# Side-chain changes in a minibinder against a YdhG-like protein

The target is a YdhG-like domain-containing protein from Rhodobacterales, and the sequence used here may be just one of its domains. Its binding site is built from strands and loops, with a helical surface alongside. All structures and binding effects described here are predictions, and none has been measured.

Target sequence: MNMPDMPHTVAQAFAKVPDPARARLLRIRCLIFENSEGMETIGPITETLKWGEPAYLTQVTKSGTTIRLGQSRSAPKDAAIFLNCQTSLVEEFRMQFANVFRFEKNRAVIIPHDRPLPENAVSFCLRRALNYHESKRREQWNGG

Starting minibinder, 63 residues: QRPLTPAELLDRYFDVADRNPEGEEAAKLFNALMDEAGDDEALQAEFDRRHAALIERLERAQQ

The binder approaches through its second and third helices and the loop between them. Its F30, L33, M34, Q44 and F47 gather around W51, a loop tryptophan of the target, while its D35 and D39 form salt bridges to basic target residues. Each candidate is compared with the baseline, the best design up to that point, beginning with the starting minibinder. Swaps always refer to the binder.

## D35S/D48E

D35S/D48E is expected to reduce affinity sharply. In the baseline, D35 on helix 2 pairs with target R73 and K105, while D48 on helix 3 rests against target K50 and hydrogen-bonds to the W51 backbone. Serine removes the first charge, and glutamate may overshoot the second contact. The candidate cannot be placed reliably, so both explanations are inferences.

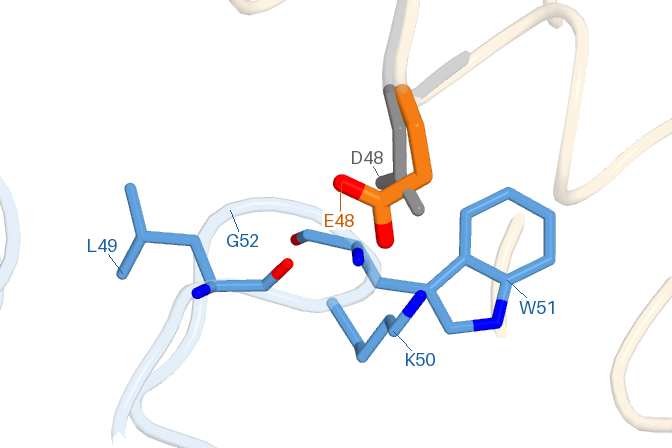
D48E near target L49, K50, W51 and G52, overlaid on the baseline pose, with the old side chain gray, the new one orange and target residues blue. The close-ups each come from a single predicted structure, whose polar contacts are dashed; the description keeps to bonds found in a majority of the models.

## L33W/D39E/E41Y

The L33W/D39E/E41Y candidate is predicted to bind much worse, and its position on the target is uncertain. Tryptophan may be too bulky where binder L33 meets target W51, and lengthening loop residue D39 may disturb its salt bridge to target R107. Binder E41, on helix 3, has no lasting target contact to lose.

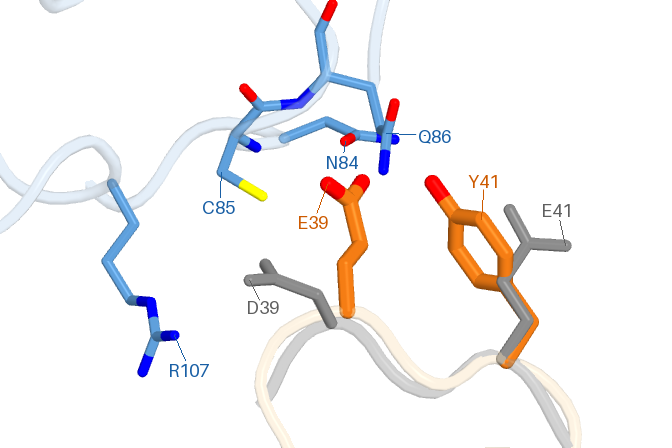
D39E and E41Y overlaid on the baseline pose, with target N84, C85, Q86 and R107.

## M34W/D39E

Combining M34W with D39E is computed to be strongly unfavorable. Like the methionine, W34 contacts target W51 and makes a backbone hydrogen bond to R107, but it also spreads across R68, R73 and F82. Binder N31 gains a hydrogen bond to R73. E39, however, stays beside target C85 without the salt bridge to R107. That loss may matter, and the broader contact surface does not rescue the candidate.

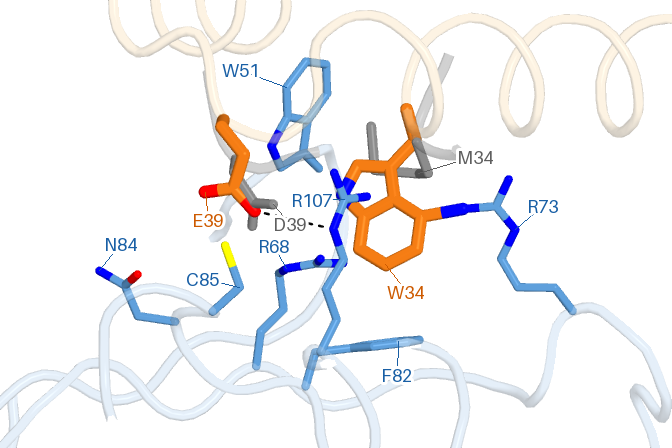
M34W and D39E with target W51, R68, R73, F82, N84, C85 and R107.

## A37I/Q44F/F47Y

A large drop in affinity is expected for A37I/Q44F/F47Y. All three positions border target W51: A37 grazes it, F47 lies against it, and Q44 hydrogen-bonds to it while also contacting K50. Enlarging them together may crowd the tryptophan, and phenylalanine cannot make the glutamine's hydrogen bond. No dependable complex emerges to check this.

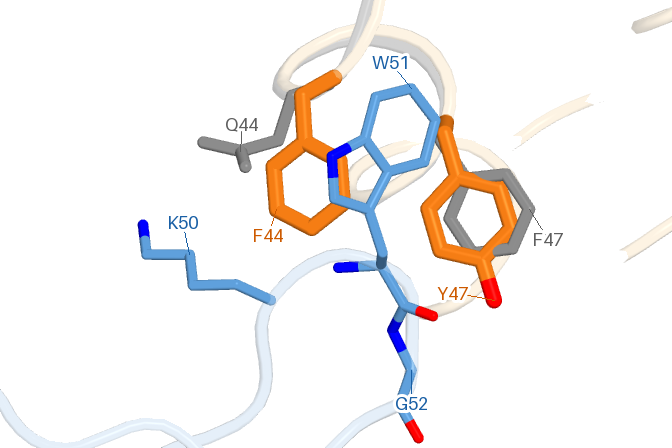
Q44F and F47Y overlaid on the baseline pose, with target K50, W51 and G52.

## F30A/D39T

With F30A/D39T, predicted binding is far worse. Alanine removes the helix 2 ring that meets target W51, and threonine removes the charge that pairs with R107. Either loss could contribute, but the binding mode is unresolved and their effects cannot be separated.

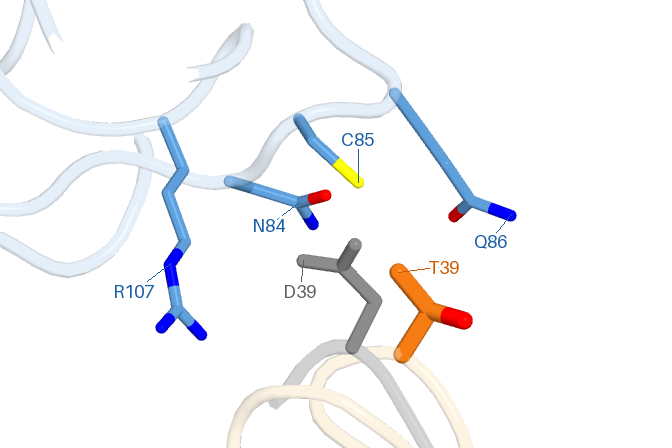
D39T with target N84, C85, Q86 and R107.

## N31Q/A37I/D39M

N31Q/A37I/D39M is also computed to be highly unfavorable, with no trustworthy placement. The swaps lengthen the amide beside target R73, add a branched side chain near W51 and replace the acidic partner of R107 with a nonpolar one. This basic patch is plausibly a poor setting for such a trade.

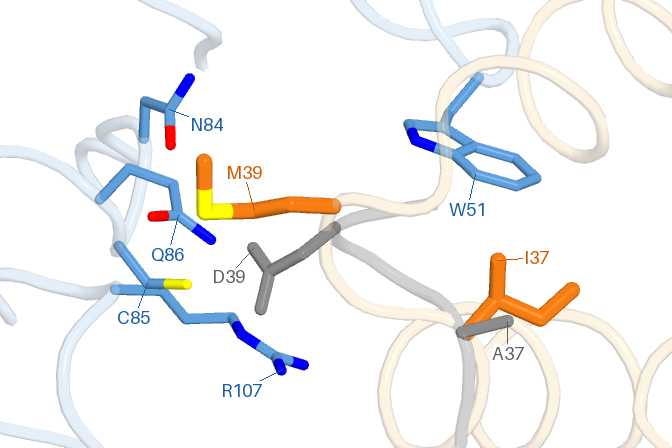
D39M and A37I overlaid on the baseline pose, with target W51, N84, C85, Q86 and R107.

## M34W/D48M

The pair M34W/D48M is predicted to bind much worse. The candidate has no well-defined position, but methionine cannot reproduce the hydrogen bond from the D48 side chain to the target W51 backbone. Both candidates carrying W34 fare badly, which casts suspicion on that bulky residue without isolating it.

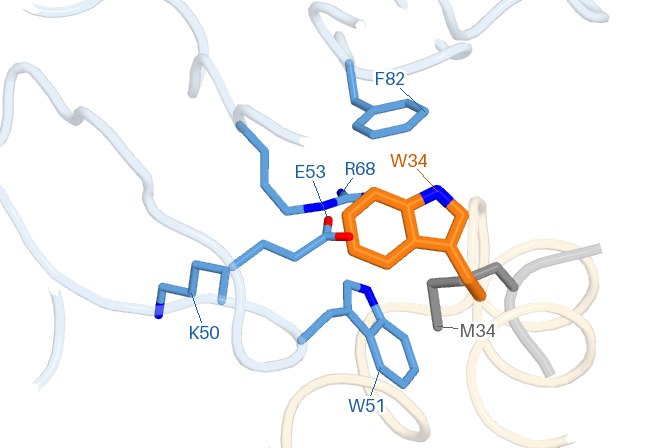
M34W overlaid on the baseline pose, with target K50, W51, E53, R68 and F82.

## G38E/D39S

G38E/D39S is expected to enhance affinity. Loop residue G38 offers only a backbone hydrogen bond to target W51. E38 keeps that bond, lies along target R107 and forms salt bridges with both R68 and R107. Meanwhile, S39 gives up the aspartate's salt bridge and only brushes target C85 and Q86, and binder M34 loses its backbone bond to R107.

The loop's negative charge has in effect moved by one position, to where it reaches R68 as well, which probably outweighs the losses. Both swaps are carried into the new baseline.

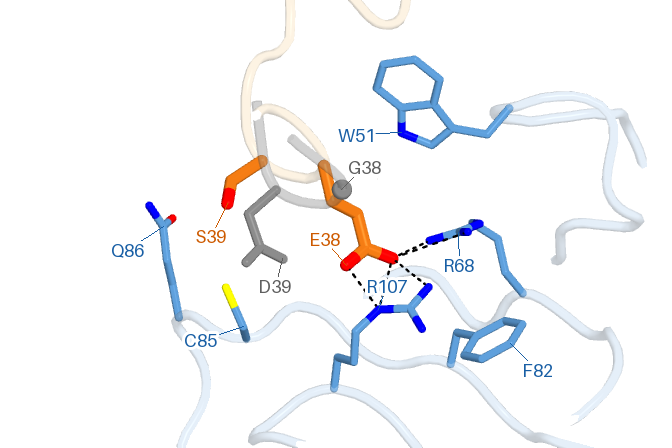
G38E and D39S with target W51, R68, F82, C85, Q86 and R107.

## F30Y/Q44E/D48N

For F30Y/Q44E/D48N, the computed effect is unfavorable, although several contacts look attractive. Y30 adds hydrogen bonds to the target W51 backbone and E53. E44 exchanges a hydrogen bond to W51 for a salt bridge to K50, and N48 bonds to the backbone of W51 and G52 but leaves K50.

Elsewhere, binder D35 switches from R73 to R107, and E38 no longer lies along R107. These rearrangements or the lost charge at 48 may be costly, but the contacts give no clear answer.

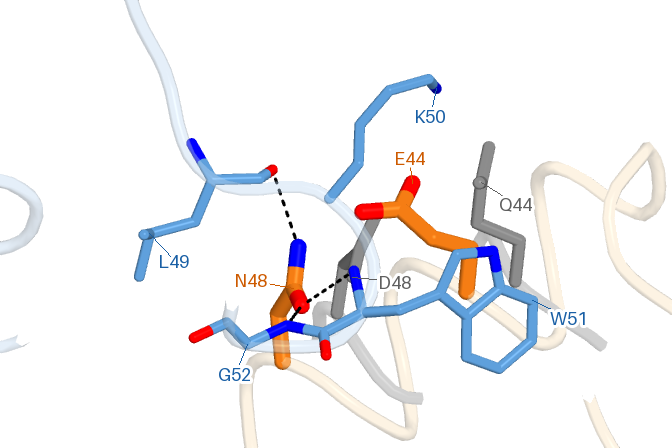
Q44E and D48N with target L49, K50, W51 and G52.

## E38G/H51N

E38G/H51N is expected to reduce affinity. Glycine retains the backbone bond to target W51 but forfeits the salt bridges to R68 and R107, and with serine at 39, neither loop position is now acidic. On helix 3, binder N51 makes weaker contact with target G52 than the histidine does. The result supports a role for E38, though the second swap may contribute.

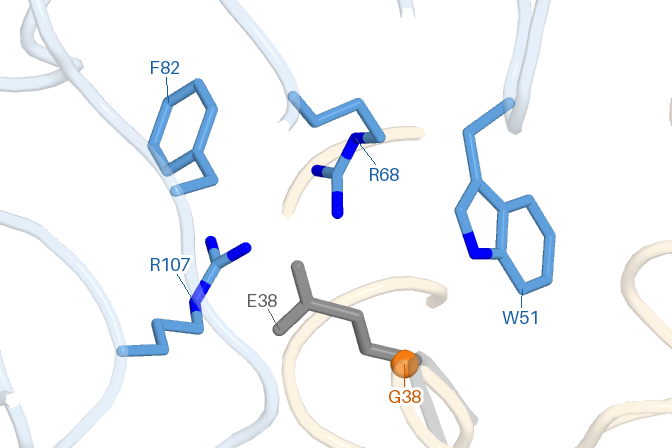
E38G with target W51, R68, F82 and R107.

## D35E/D40N/Q44E

The D35E/D40N/Q44E candidate is predicted to bind far worse. E35 keeps the salt bridge to target K105 but loses R73, and loop residue N40 gives up a marginal contact with W51. E44 preserves the glutamine's interactions. Although unchanged, binder E38 shifts toward target C85 and loses its bonds to W51 and R68, suggesting that even conservative swaps nearby can unseat the loop.

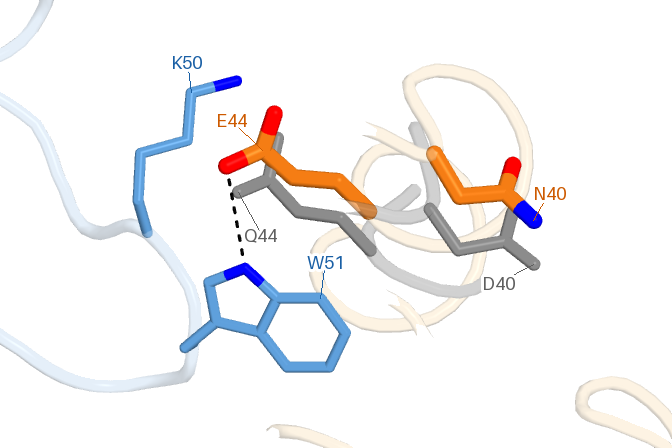
Q44E and D40N with target K50 and W51.

## E22Q/F30V/E38Y

E22Q/F30V/E38Y is computed to be very unfavorable. Q22, in a binder loop, makes closer contact with target K16, but the small V30 scarcely reaches W51. Y38 hydrogen-bonds to the target L83 backbone and lies against N84, C85 and R107, abandoning the glutamate's salt bridges and its bond to W51. Binder E59 also loses a hydrogen bond to target Q12. The new contacts appear to be poor substitutes for a ring at 30 and a charge at 38.

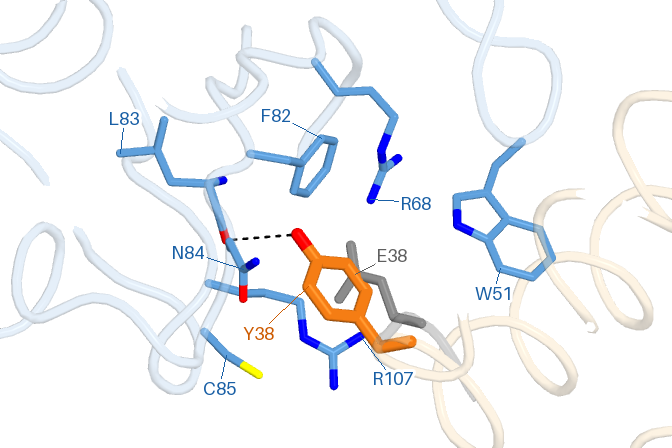
E38Y with target W51, R68, F82, L83, N84, C85 and R107.

## E22P/N31D/Q44M

Affinity is expected to fall with E22P/N31D/Q44M. P22 loses a faint contact with target K16. D31 might seem a natural partner for target R73, yet it loses the asparagine's hydrogen bond and hardly meets the arginine. M44 still rests against target K50 and W51, without hydrogen bonding. The lost polar contacts may explain the decline, which a new bond from binder D48 to the G52 backbone does not offset.

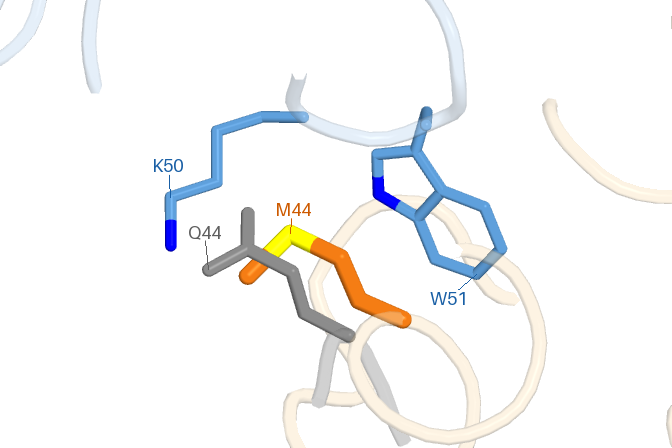
Q44M with target K50 and W51.

## F47I/H51I

Introducing F47I/H51I on helix 3 makes predicted binding much worse, and the binder adopts a different pose. I47 has no persistent target contact, while binder I51 leaves target G52 and skims V100 and N120. The original rings may help seat this helix against the target's W51 loop in a way that branched aliphatic side chains cannot.

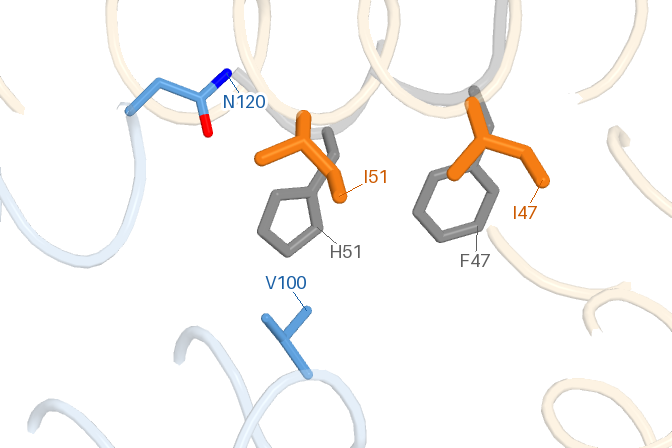
H51I and F47I with target V100 and N120, the baseline binder overlaid on the candidate's pose.

## F30Y/S39D/Q44E

F30Y/S39D/Q44E is computed to be favorable. Y30 keeps the aromatic contact with target W51 and adds a hydrogen bond to its backbone. D39 recovers its contact with C85 and its salt bridge to R107, now alongside E38, which pairs with R68, R73 and R107. E44 stays against K50 and W51 without the glutamine's hydrogen bond, and binder I55 gains contact with target T9.

F30Y and Q44E also appear in the unfavorable candidate with D48N. The better prediction here therefore reflects restoring D39, keeping D48, or both. All three swaps enter the baseline.

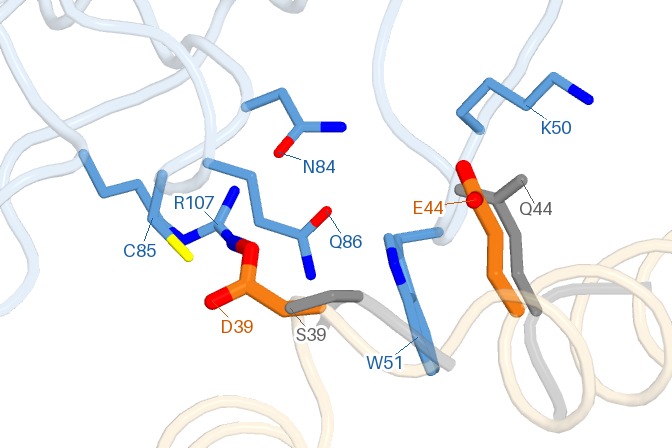
Q44E and S39D with target K50, W51, N84, C85, Q86 and R107.

## A37S/E38D/E44D

A37S/E38D/E44D is expected to reduce affinity greatly, and the complex is too uncertain to read contacts from. Charge is conserved, but the shorter D38 may not span the target arginines, and D44 offers less surface to K50 and W51. Serine also adds polarity at the edge of W51. Reach may thus matter as much as charge.

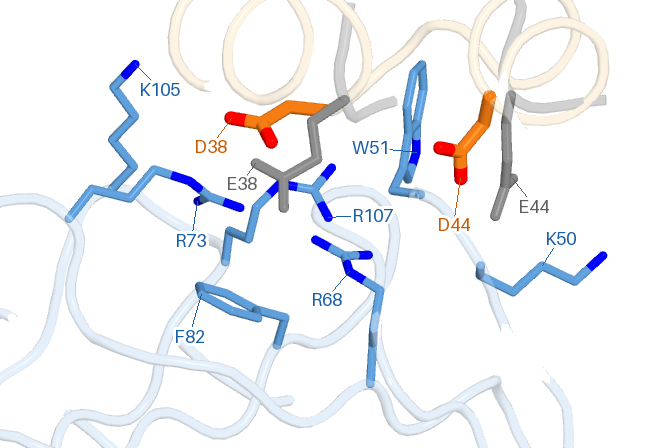
E38D and E44D overlaid on the baseline pose, with target K50, W51, R68, R73, F82, K105 and R107.

## M34K/E38I/H51R

The prediction for M34K/E38I/H51R is far worse binding, without a reliable placement. Lysine replaces a nonpolar neighbor of target W51, isoleucine removes the acid that engages the arginines, and arginine replaces a histidine lightly contacting target L49 and G52. All three swaps make the binder more positive, probably a liability against this basic surface.

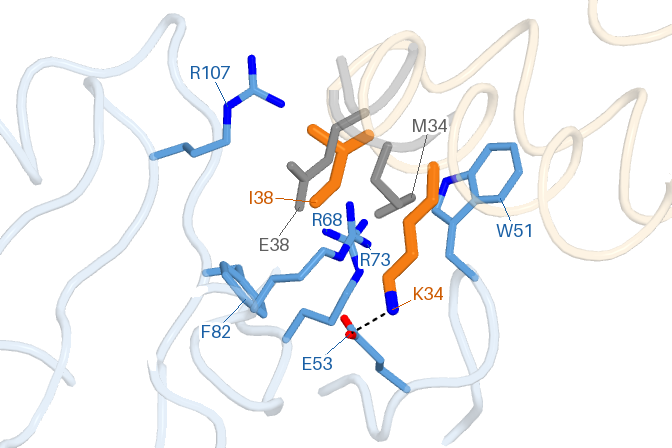
E38I and M34K with target W51, E53, R68, R73, F82 and R107.

## E22D/Y30F/E38I

E22D/Y30F/E38I is computed to be strongly unfavorable. Binder D22 gains a salt bridge to target K16, and E44 gains one to K50. However, F30 lacks the tyrosine's hydrogen bond, and I38 keeps only its contact with R107, losing the salt bridges and the backbone bond to W51. Since phenylalanine serves at 30 in earlier baselines, E38I is the likelier cause, though it is not isolated.

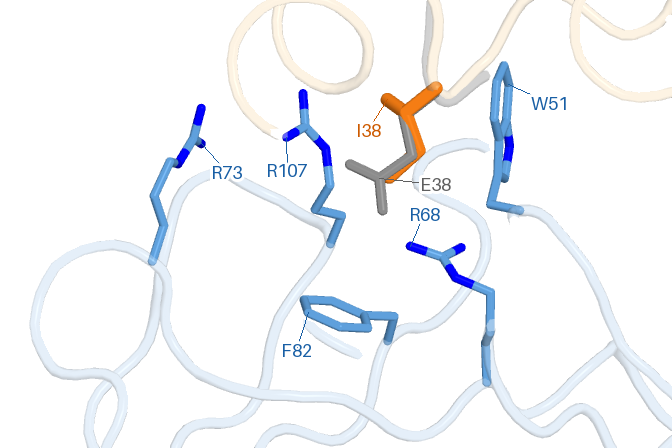
E38I with target W51, R68, R73, F82 and R107.

## The final design

The best design overall comes from the F30Y/S39D/Q44E candidate. It differs from the start by F30Y/G38E/Q44E, with D39 restored. It is predicted to bind far better than the starting minibinder, and its interface is modelled with confidence.

Final sequence: QRPLTPAELLDRYFDVADRNPEGEEAAKLYNALMDEAEDDEALEAEFDRRHAALIERLERAQQ

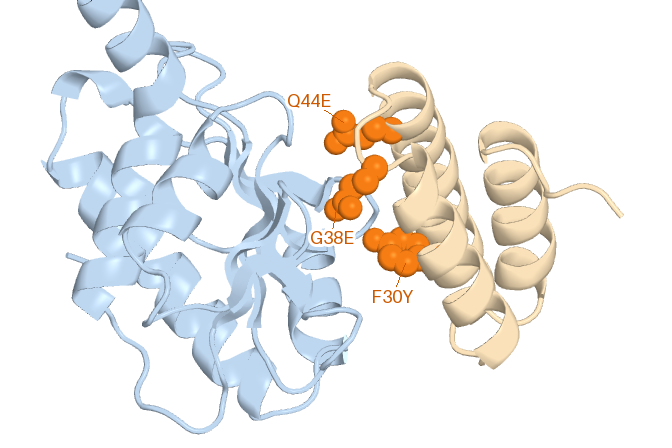
The whole final complex, with the target pale blue, the binder pale orange and side chains that differ from the start as orange spheres.

## What the target wants from a binder

The predictions favor a close-fitting enclosure for target W51, made of aromatic rings at binder positions 30 and 47 and moderate nonpolar side chains at 33 and 34. Tyrosine at 30 and aspartate at 48 can also hydrogen-bond to the W51 backbone. Binder E44 and D48 lie against target K50, with D48 forming a salt bridge. Farther along helix 3, I55 contacts target T9, and E59 hydrogen-bonds to H8 and Q12, although neither binder position is varied.

They also favor an acidic loop facing target R68, R73 and R107. Glutamate at 38 has the best support, since it enters with a predicted gain and every candidate replacing it fares worse. Aspartate at 39 complements it at R107.

Because swaps always come in groups, the cautions are provisional. The predictions argue against adding bulk around W51, removing the rings at 30 and 47, shortening or neutralizing E38, replacing D35 or D48, and bringing positive charge to the interface. Extra contacts alone are a poor guide: the favored designs keep W51 enclosed while placing acidic side chains within reach of the arginines.